An exposed β-strand edge asks a binder for precisely placed backbone hydrogen bonds, while the side chains around it must suit a mixture of greasy and charged surfaces. That was the problem posed by this site on an SHSP (small heat shock protein) domain-containing protein from Pyrodictiaceae. Every structure and binding outcome here was computed, and none was measured.

Target sequence: MSVYEDIRRRLERLRERIVREIDQAFSEMEEVMRLSWSPDGSIQPLYTMYEYPDRYIVLVDLAAADTSSLEVKATETRLVIEARLEREVSFSDLYGTSLGRSVTFRHYRHELPLPPDADPSAISVRVRPNKIVEIIIPKRRQ

Starting 67-residue minibinder: MEELAKKLAEFLFSNSELAKGAKIIEVEKSSDYYDVELEDERGNLYVLRVYVLDGKIVRAAAEELPR

This is the structural model for those sequences.
Amino acid sequence: MSVYEDIRRRLERLRERIVREIDQAFSEMEEVMRLSWSPDGSIQPLYTMYEYPDRYIVLVDLAAADTSSLEVKATETRLVIEARLEREVSFSDLYGTSLGRSVTFRHYRHELPLPPDADPSAISVRVRPNKIVEIIIPKRRQ
Amino acid sequence: MEELAKKLAEFLFSNSELAKGAKIIEVEKSSDYYDVELEDERGNLYVLRVYVLDGKIVRAAAEELPR
């Protein structure tokens, strides 16, 4: 077996793993989307959650958003982040397909489950430079 | 439709602070969506999944992939 063929097989296995990781990353969200009732032209932003001994910090990348429109809502079990885009993004099919079939993307939206020890009543929200939204969620037991 | 998905990814990621310097490296088509894969300047991988319903792009979601 050639070194070239061995390298090809290794690259193919890596690609298959990446495809599986992509499918896993979206599978639970796709279940939620079917339950959320409508294709509303929303975009789930990139985000990262960090856990510290006394709090959680969620960073949300709202690139291209109008941060003055930011809304952060929390219940005991859920955190919802929404913000309008700076401008609507409209797409149409290329000429030769269905005319007038286009979607306008208007906003970011993401809904996160809260860990059970999070205290949503004490949430603080700060808009950082470069349109990063910092959401600090204290833990109930200090 | 692939080109539209790429333009959406460029719009969303061009000034992204979390995915700084992200560039498109691959686009995968499926029956219900396009996956636009991106790599940032540090080698982190991201996907913008662009959902299609009845021939229209209707939603998108960004995720970072584990290393």

In the starting model, the binder's fourth strand paired with target G41, S42 and Q44. Its sheet faced the target helix bearing I22 and F26, and its own helix lay against target F91 and F105.

## Trial 1: L65F

L65F enlarged a binder loop residue that rested on target I22. The mutation was predicted to be neutral and was not kept. F65 reached target A25 as well, but binder E28 and E37 lost packing contacts, perhaps offsetting the gain.

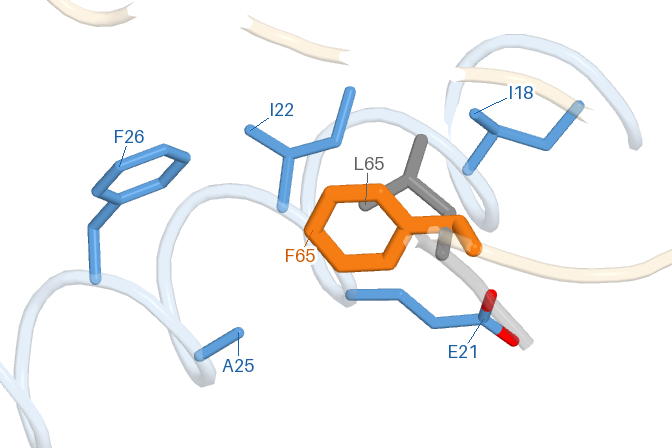
L65F near target I22 and A25, with the old side chain gray, the new one orange and target residues blue. The close-ups each come from a single predicted structure, whose polar contacts are dashed; the text goes by what most predictions agree on, which may be fewer bonds.

## Trial 2: E37R and A61P

Binder E37 formed a salt bridge with target R15 and touched I22, while A61, in the pairing strand, sat against target F26, M29 and Q44. With E37R and A61P together, predicted affinity fell sharply. No reliable complex emerged. Arginine could repel R15, and proline, lacking an amide hydrogen, could disrupt the sheet, so either might have been responsible.

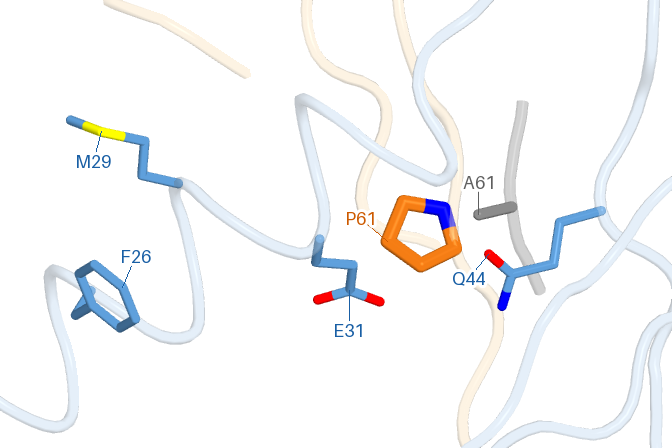
A61P beside target F26, M29 and Q44.

## Trial 3: E26D

E26D shortened an acidic side chain in the binder's first strand that only grazed target R15. Computed binding stayed about level, and the starting sequence remained the working design. D26 did form a salt bridge with R15, but such pairs often gain little when water competes for both charges.

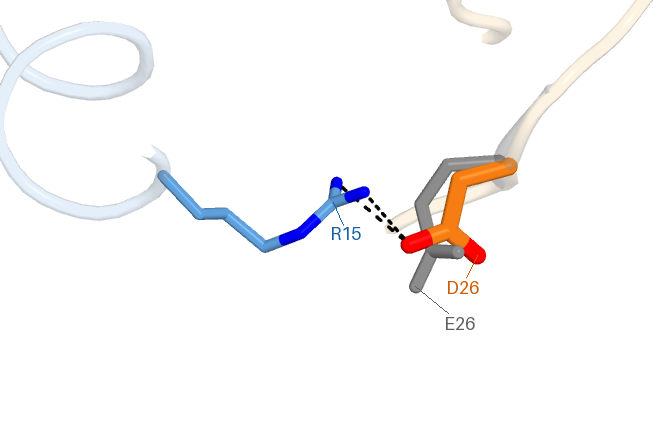
E26D and target R15.

## Trial 4: M1K and A62W

M1K altered the binder's first residue, which had no lasting target contact. A62W replaced an alanine that touched target L46 and hydrogen-bonded through its backbone to Q44. The pair was predicted to be strongly deleterious, and no binding mode could be assigned with confidence. Crowding by tryptophan at the paired strands seemed the likelier cause, though it was not tested alone.

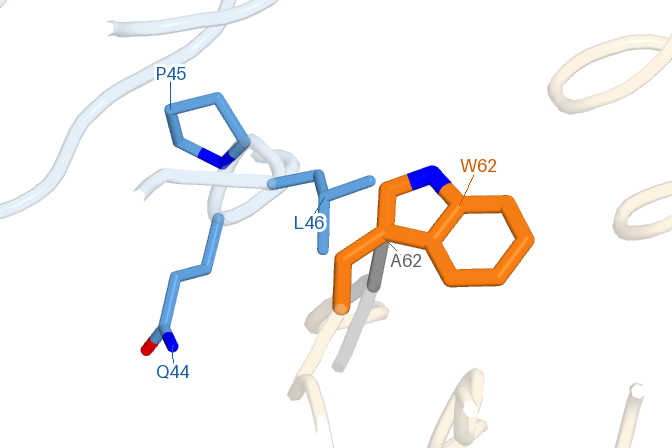
A62W beside target Q44, P45 and L46.

## Trial 5: A61L

A61L alone added bulk where the binder's methyl group met target F26, M29 and Q44. Computed binding went down steeply. Of those partners, leucine retained only Q44, and binder R59 lost its salt bridge with target D40. The space apparently suited a small side chain, with extra hydrophobic bulk disturbing the fit.

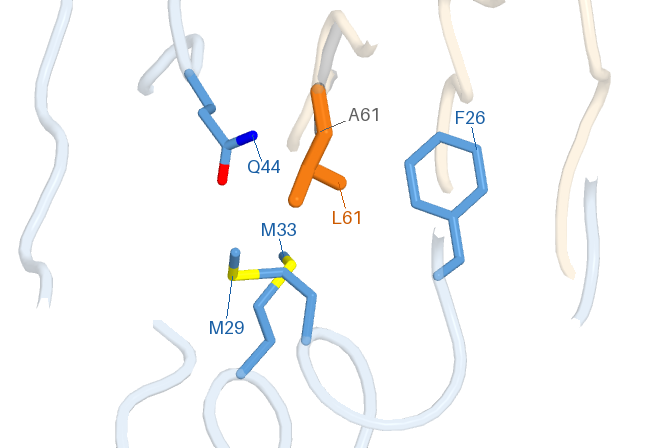
A61L among target F26, M29, M33 and Q44.

## Trial 6: E28R and V58R

E28R reversed a binder charge paired with target R15. V58R replaced a pairing-strand valine that touched target P39 and made backbone hydrogen bonds with G41. Predicted affinity rose, and both mutations entered the working design.

R28 touched target V19 and formed a salt bridge with D23, while R58 bridged to D40 and preserved the backbone pairing. Binder E26 took over from E37 as a partner for R15. Matching the target's aspartates plausibly helped, but neither arginine could be credited separately.

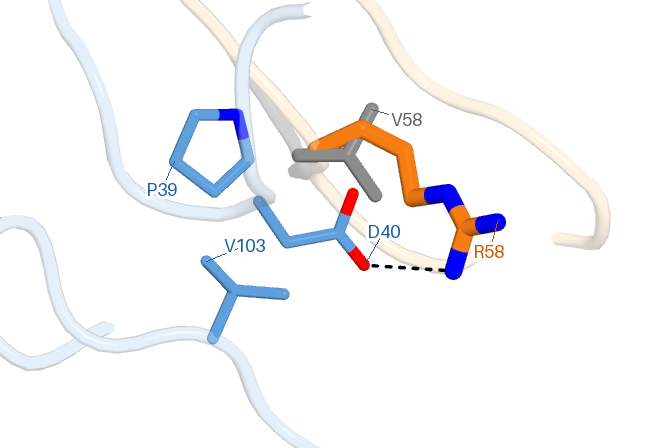
V58R near target P39, D40 and V103.

## Trial 7: L4E

L4E put a charge into the binder's helix, where leucine lay against target F91 and Y95. This was predicted to be beneficial and was carried forward. E4 still touched F91 but no longer Y95, and binder R28 now sat near the like-charged target R15. These contacts did not explain the gain.

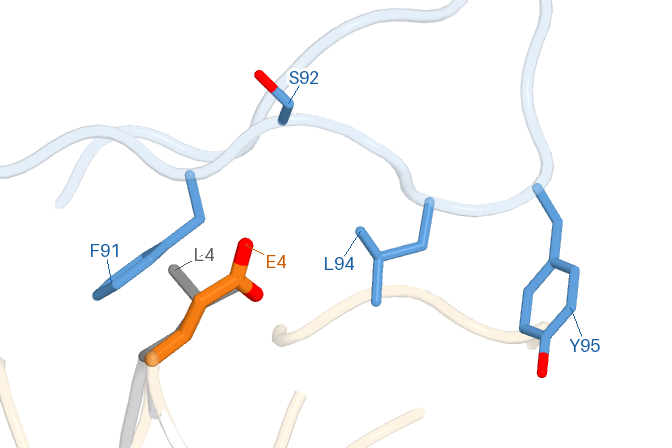
L4E near target F91 and Y95.

## Trial 8: R28F

R28F removed the charge from a binder residue that touched target V19 and lay close to R15. Predicted affinity hardly moved, so arginine stayed. Phenylalanine packed against R15 instead of V19. Relief of repulsion may have balanced the lost contact, and a positive charge seemed dispensable here.

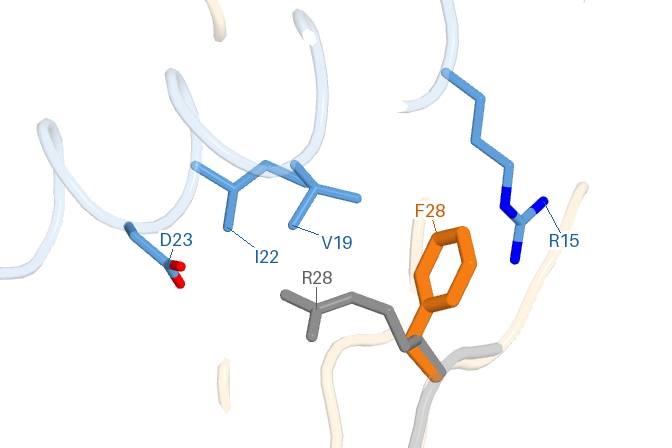
R28F near target R15, V19 and D23.

## Trial 9: A62L and L65T

A62L enlarged the binder residue that paired with target Q44 and touched L46, while L65T made the side chain resting on target I22 smaller and more polar. Predicted affinity was much lower. The binder shifted: L62 reached target P45, T65 held no stable contact, and binder L18 left target L46. Crowding at one position and lost packing at the other could both have contributed.

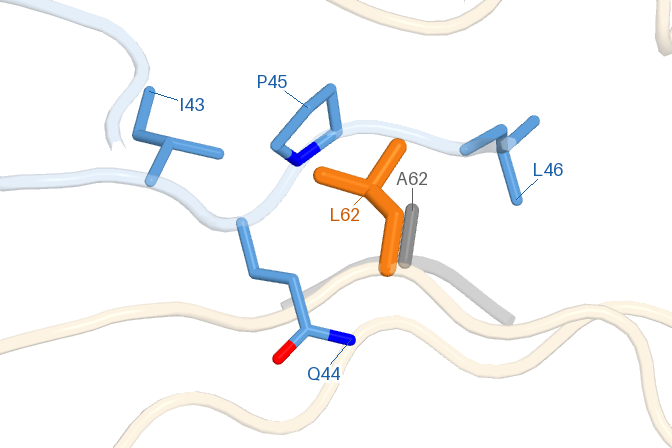
A62L beside target Q44, P45 and L46.

## Trial 10: R59L and A61H

Binder R59 touched target M33 and hydrogen-bonded to S38, and A61 still occupied its niche by F26, M29 and Q44. Combining R59L with A61H sent computed binding far down. In an altered pose, L59 touched only S42 and H61 only Q44. Histidine echoed leucine at position 61, again suggesting limited room, although losing the arginine may also have mattered.

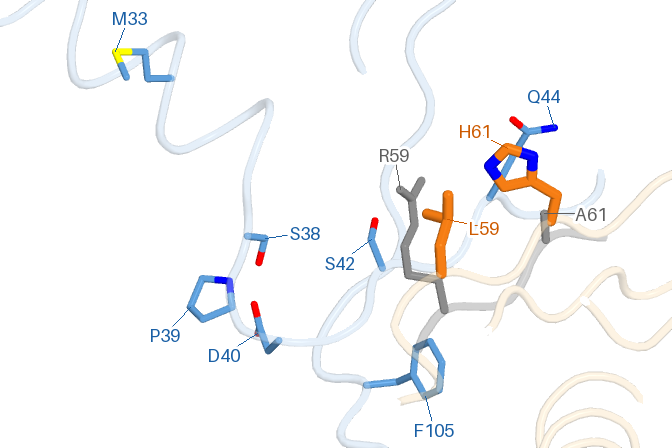
R59L and A61H near target M33, S38, S42 and Q44.

## Trial 11: E17D

E17D removed one methylene from a binder loop residue that hydrogen-bonded to target N130, packed against N130 and I132, and bonded through its backbone to D61. Predicted affinity dropped steeply, leaving no trustworthy pose. Since the charge was unchanged, the loop probably depended on glutamate's reach or backbone preferences.

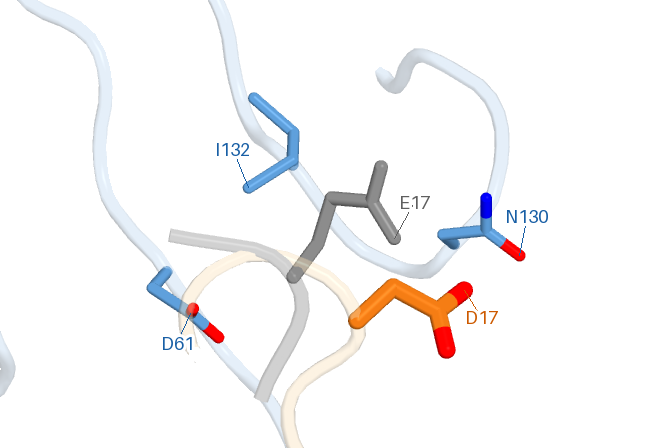
E17D laid onto the earlier design's pose, near target D61, N130 and I132.

## Trial 12: Y46M

Y46M exchanged an aromatic ring in the binder's third strand, packed against target L46, for a flexible chain. The change was predicted to be deleterious. Methionine still touched L46, while binder E37 lost contact with target I22. The rigid ring may have offered a better packing surface.

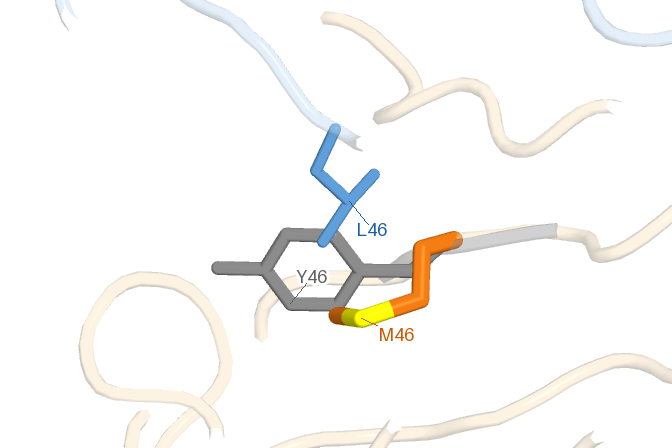
Binder Y46M against target L46.

## Trial 13: A62L

A62L was now tried alone, at the binder alanine adjoining target Q44 and L46. Computed binding went down, though less than when L65T accompanied it. Leucine kept the backbone bonds to Q44 and added contact with P45. As with tryptophan, the extra bulk may have strained the paired strands.

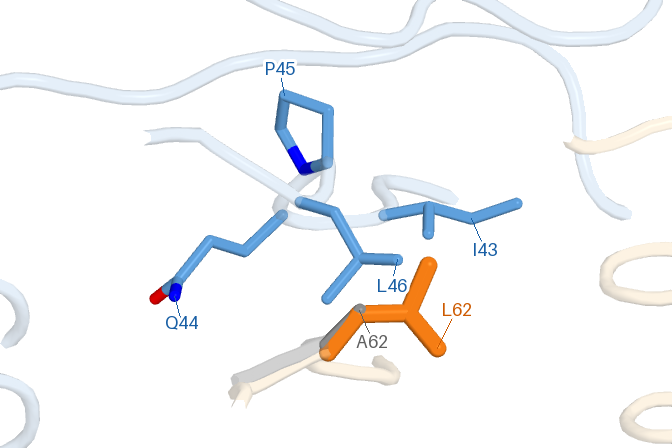
A62L on its own, beside target Q44, P45 and L46.

## Trial 14: L18H and R59T

L18H changed a binder loop leucine nestled against target L46, D61 and I132, and R59T shortened the arginine contacting target M33 and S38. Together they were predicted to be highly deleterious. H18 touched only D61, T59 touched only S38, and both residues 17 and 18 lost their backbone bonds to D61. Polar histidine probably suited the greasy patch poorly, but its effect could not be separated from threonine's.

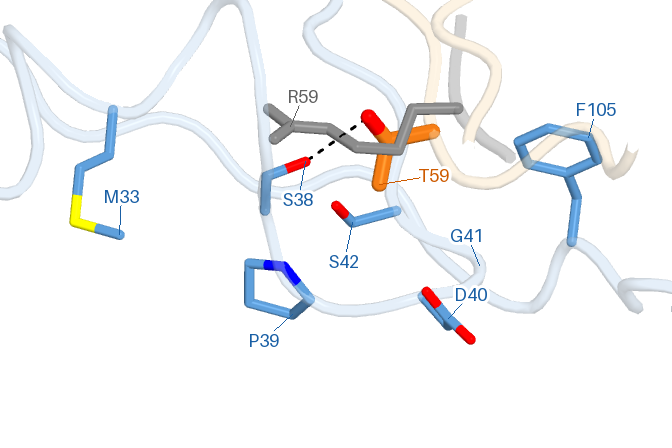
R59T near target M33, S38 and D40.

## Trial 15: L12Y and E63K

L12Y enlarged a binder helix residue touching target I43 and Y108. E63K reversed the charge of a pairing-strand residue that lay on target F26 and hydrogen-bonded to Q44. Predicted affinity was higher, and the working design took both mutations.

Y12 packed against target P45, L46, A63 and Y108 and hydrogen-bonded to the backbone of L46 and D61. Tyrosine suits such a site because its ring covers nonpolar surface while its hydroxyl satisfies backbone groups. K63 touched target A25 and F26 and formed a salt bridge with E31. Either mutation could have supplied the gain.

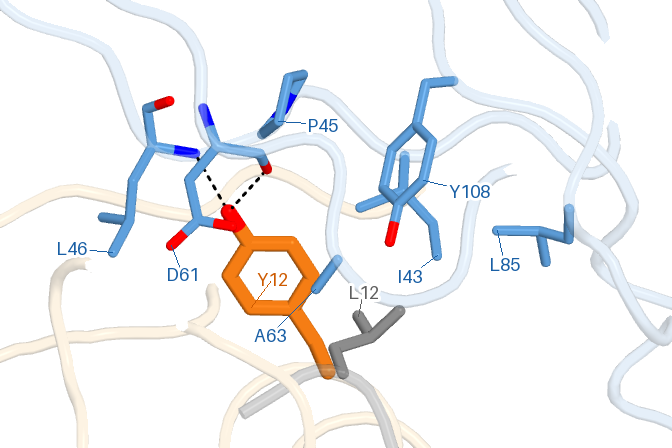
L12Y among target P45, L46, D61, A63 and Y108.

## Trial 16: K63I

K63I replaced the new binder lysine, which lay on target A25 and F26 and paired with E31. Computed binding went up, and isoleucine was kept. I63 packed against F26 and M29, while binder Y51 gained a hydrogen bond to target E30. A β-branched, strand-favoring hydrophobe apparently served this surface better than the salt bridge had.

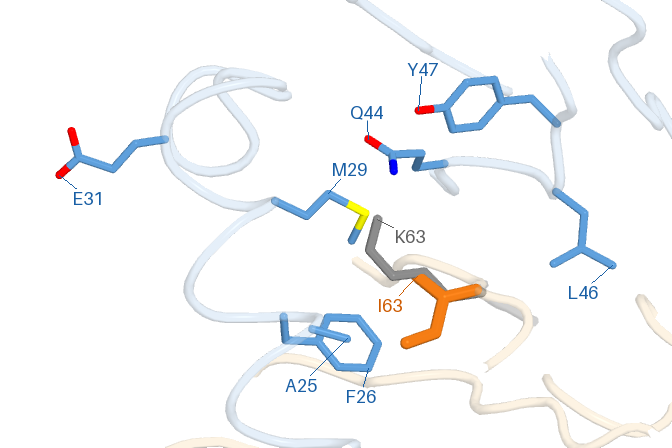
K63I near target F26, M29 and E31.

## The design and its site

The best design carried L4E, L12Y, E28R, V58R and E63I. Its modelled interface was confident, and its predicted affinity was far above that of the start.

Final sequence: MEEEAKKLAEFYFSNSELAKGAKIIEVRKSSDYYDVELEDERGNLYVLRVYVLDGKIRRAAAIELPR

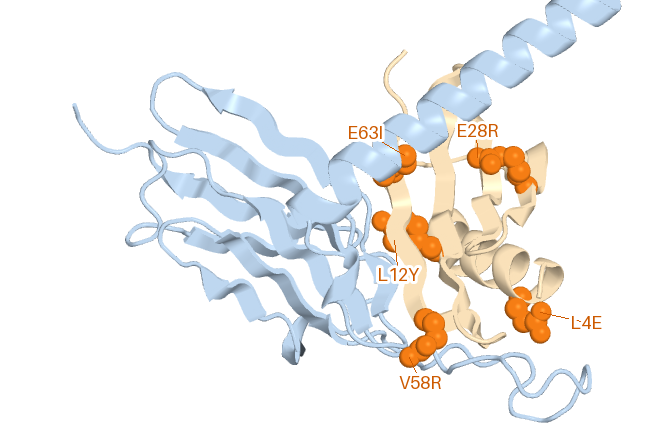
The final complex, with the target pale blue, the binder pale orange and side chains that differ from the start as orange spheres.

The predictions favor a binder that pairs its backbone at positions 58, 60 and 62 with target G41, S42 and Q44, keeping small alanines at 61 and 62. They favor isoleucine at 63 against target F26 and M29, an aromatic ring at 46 against target L46, and glutamate at 17 beside target N130. Support for tyrosine at 12, leucine at 18 and arginines at 58 and 59 comes only from paired mutations. Glutamate at 4 is favored without a clear reason, while positions 26, 28 and 65 tolerate some variation. The changes to avoid, on these predictions, are added bulk at 61 or 62, a shorter acid at 17 and, more tentatively, proline in the pairing strand or a polar residue at 18.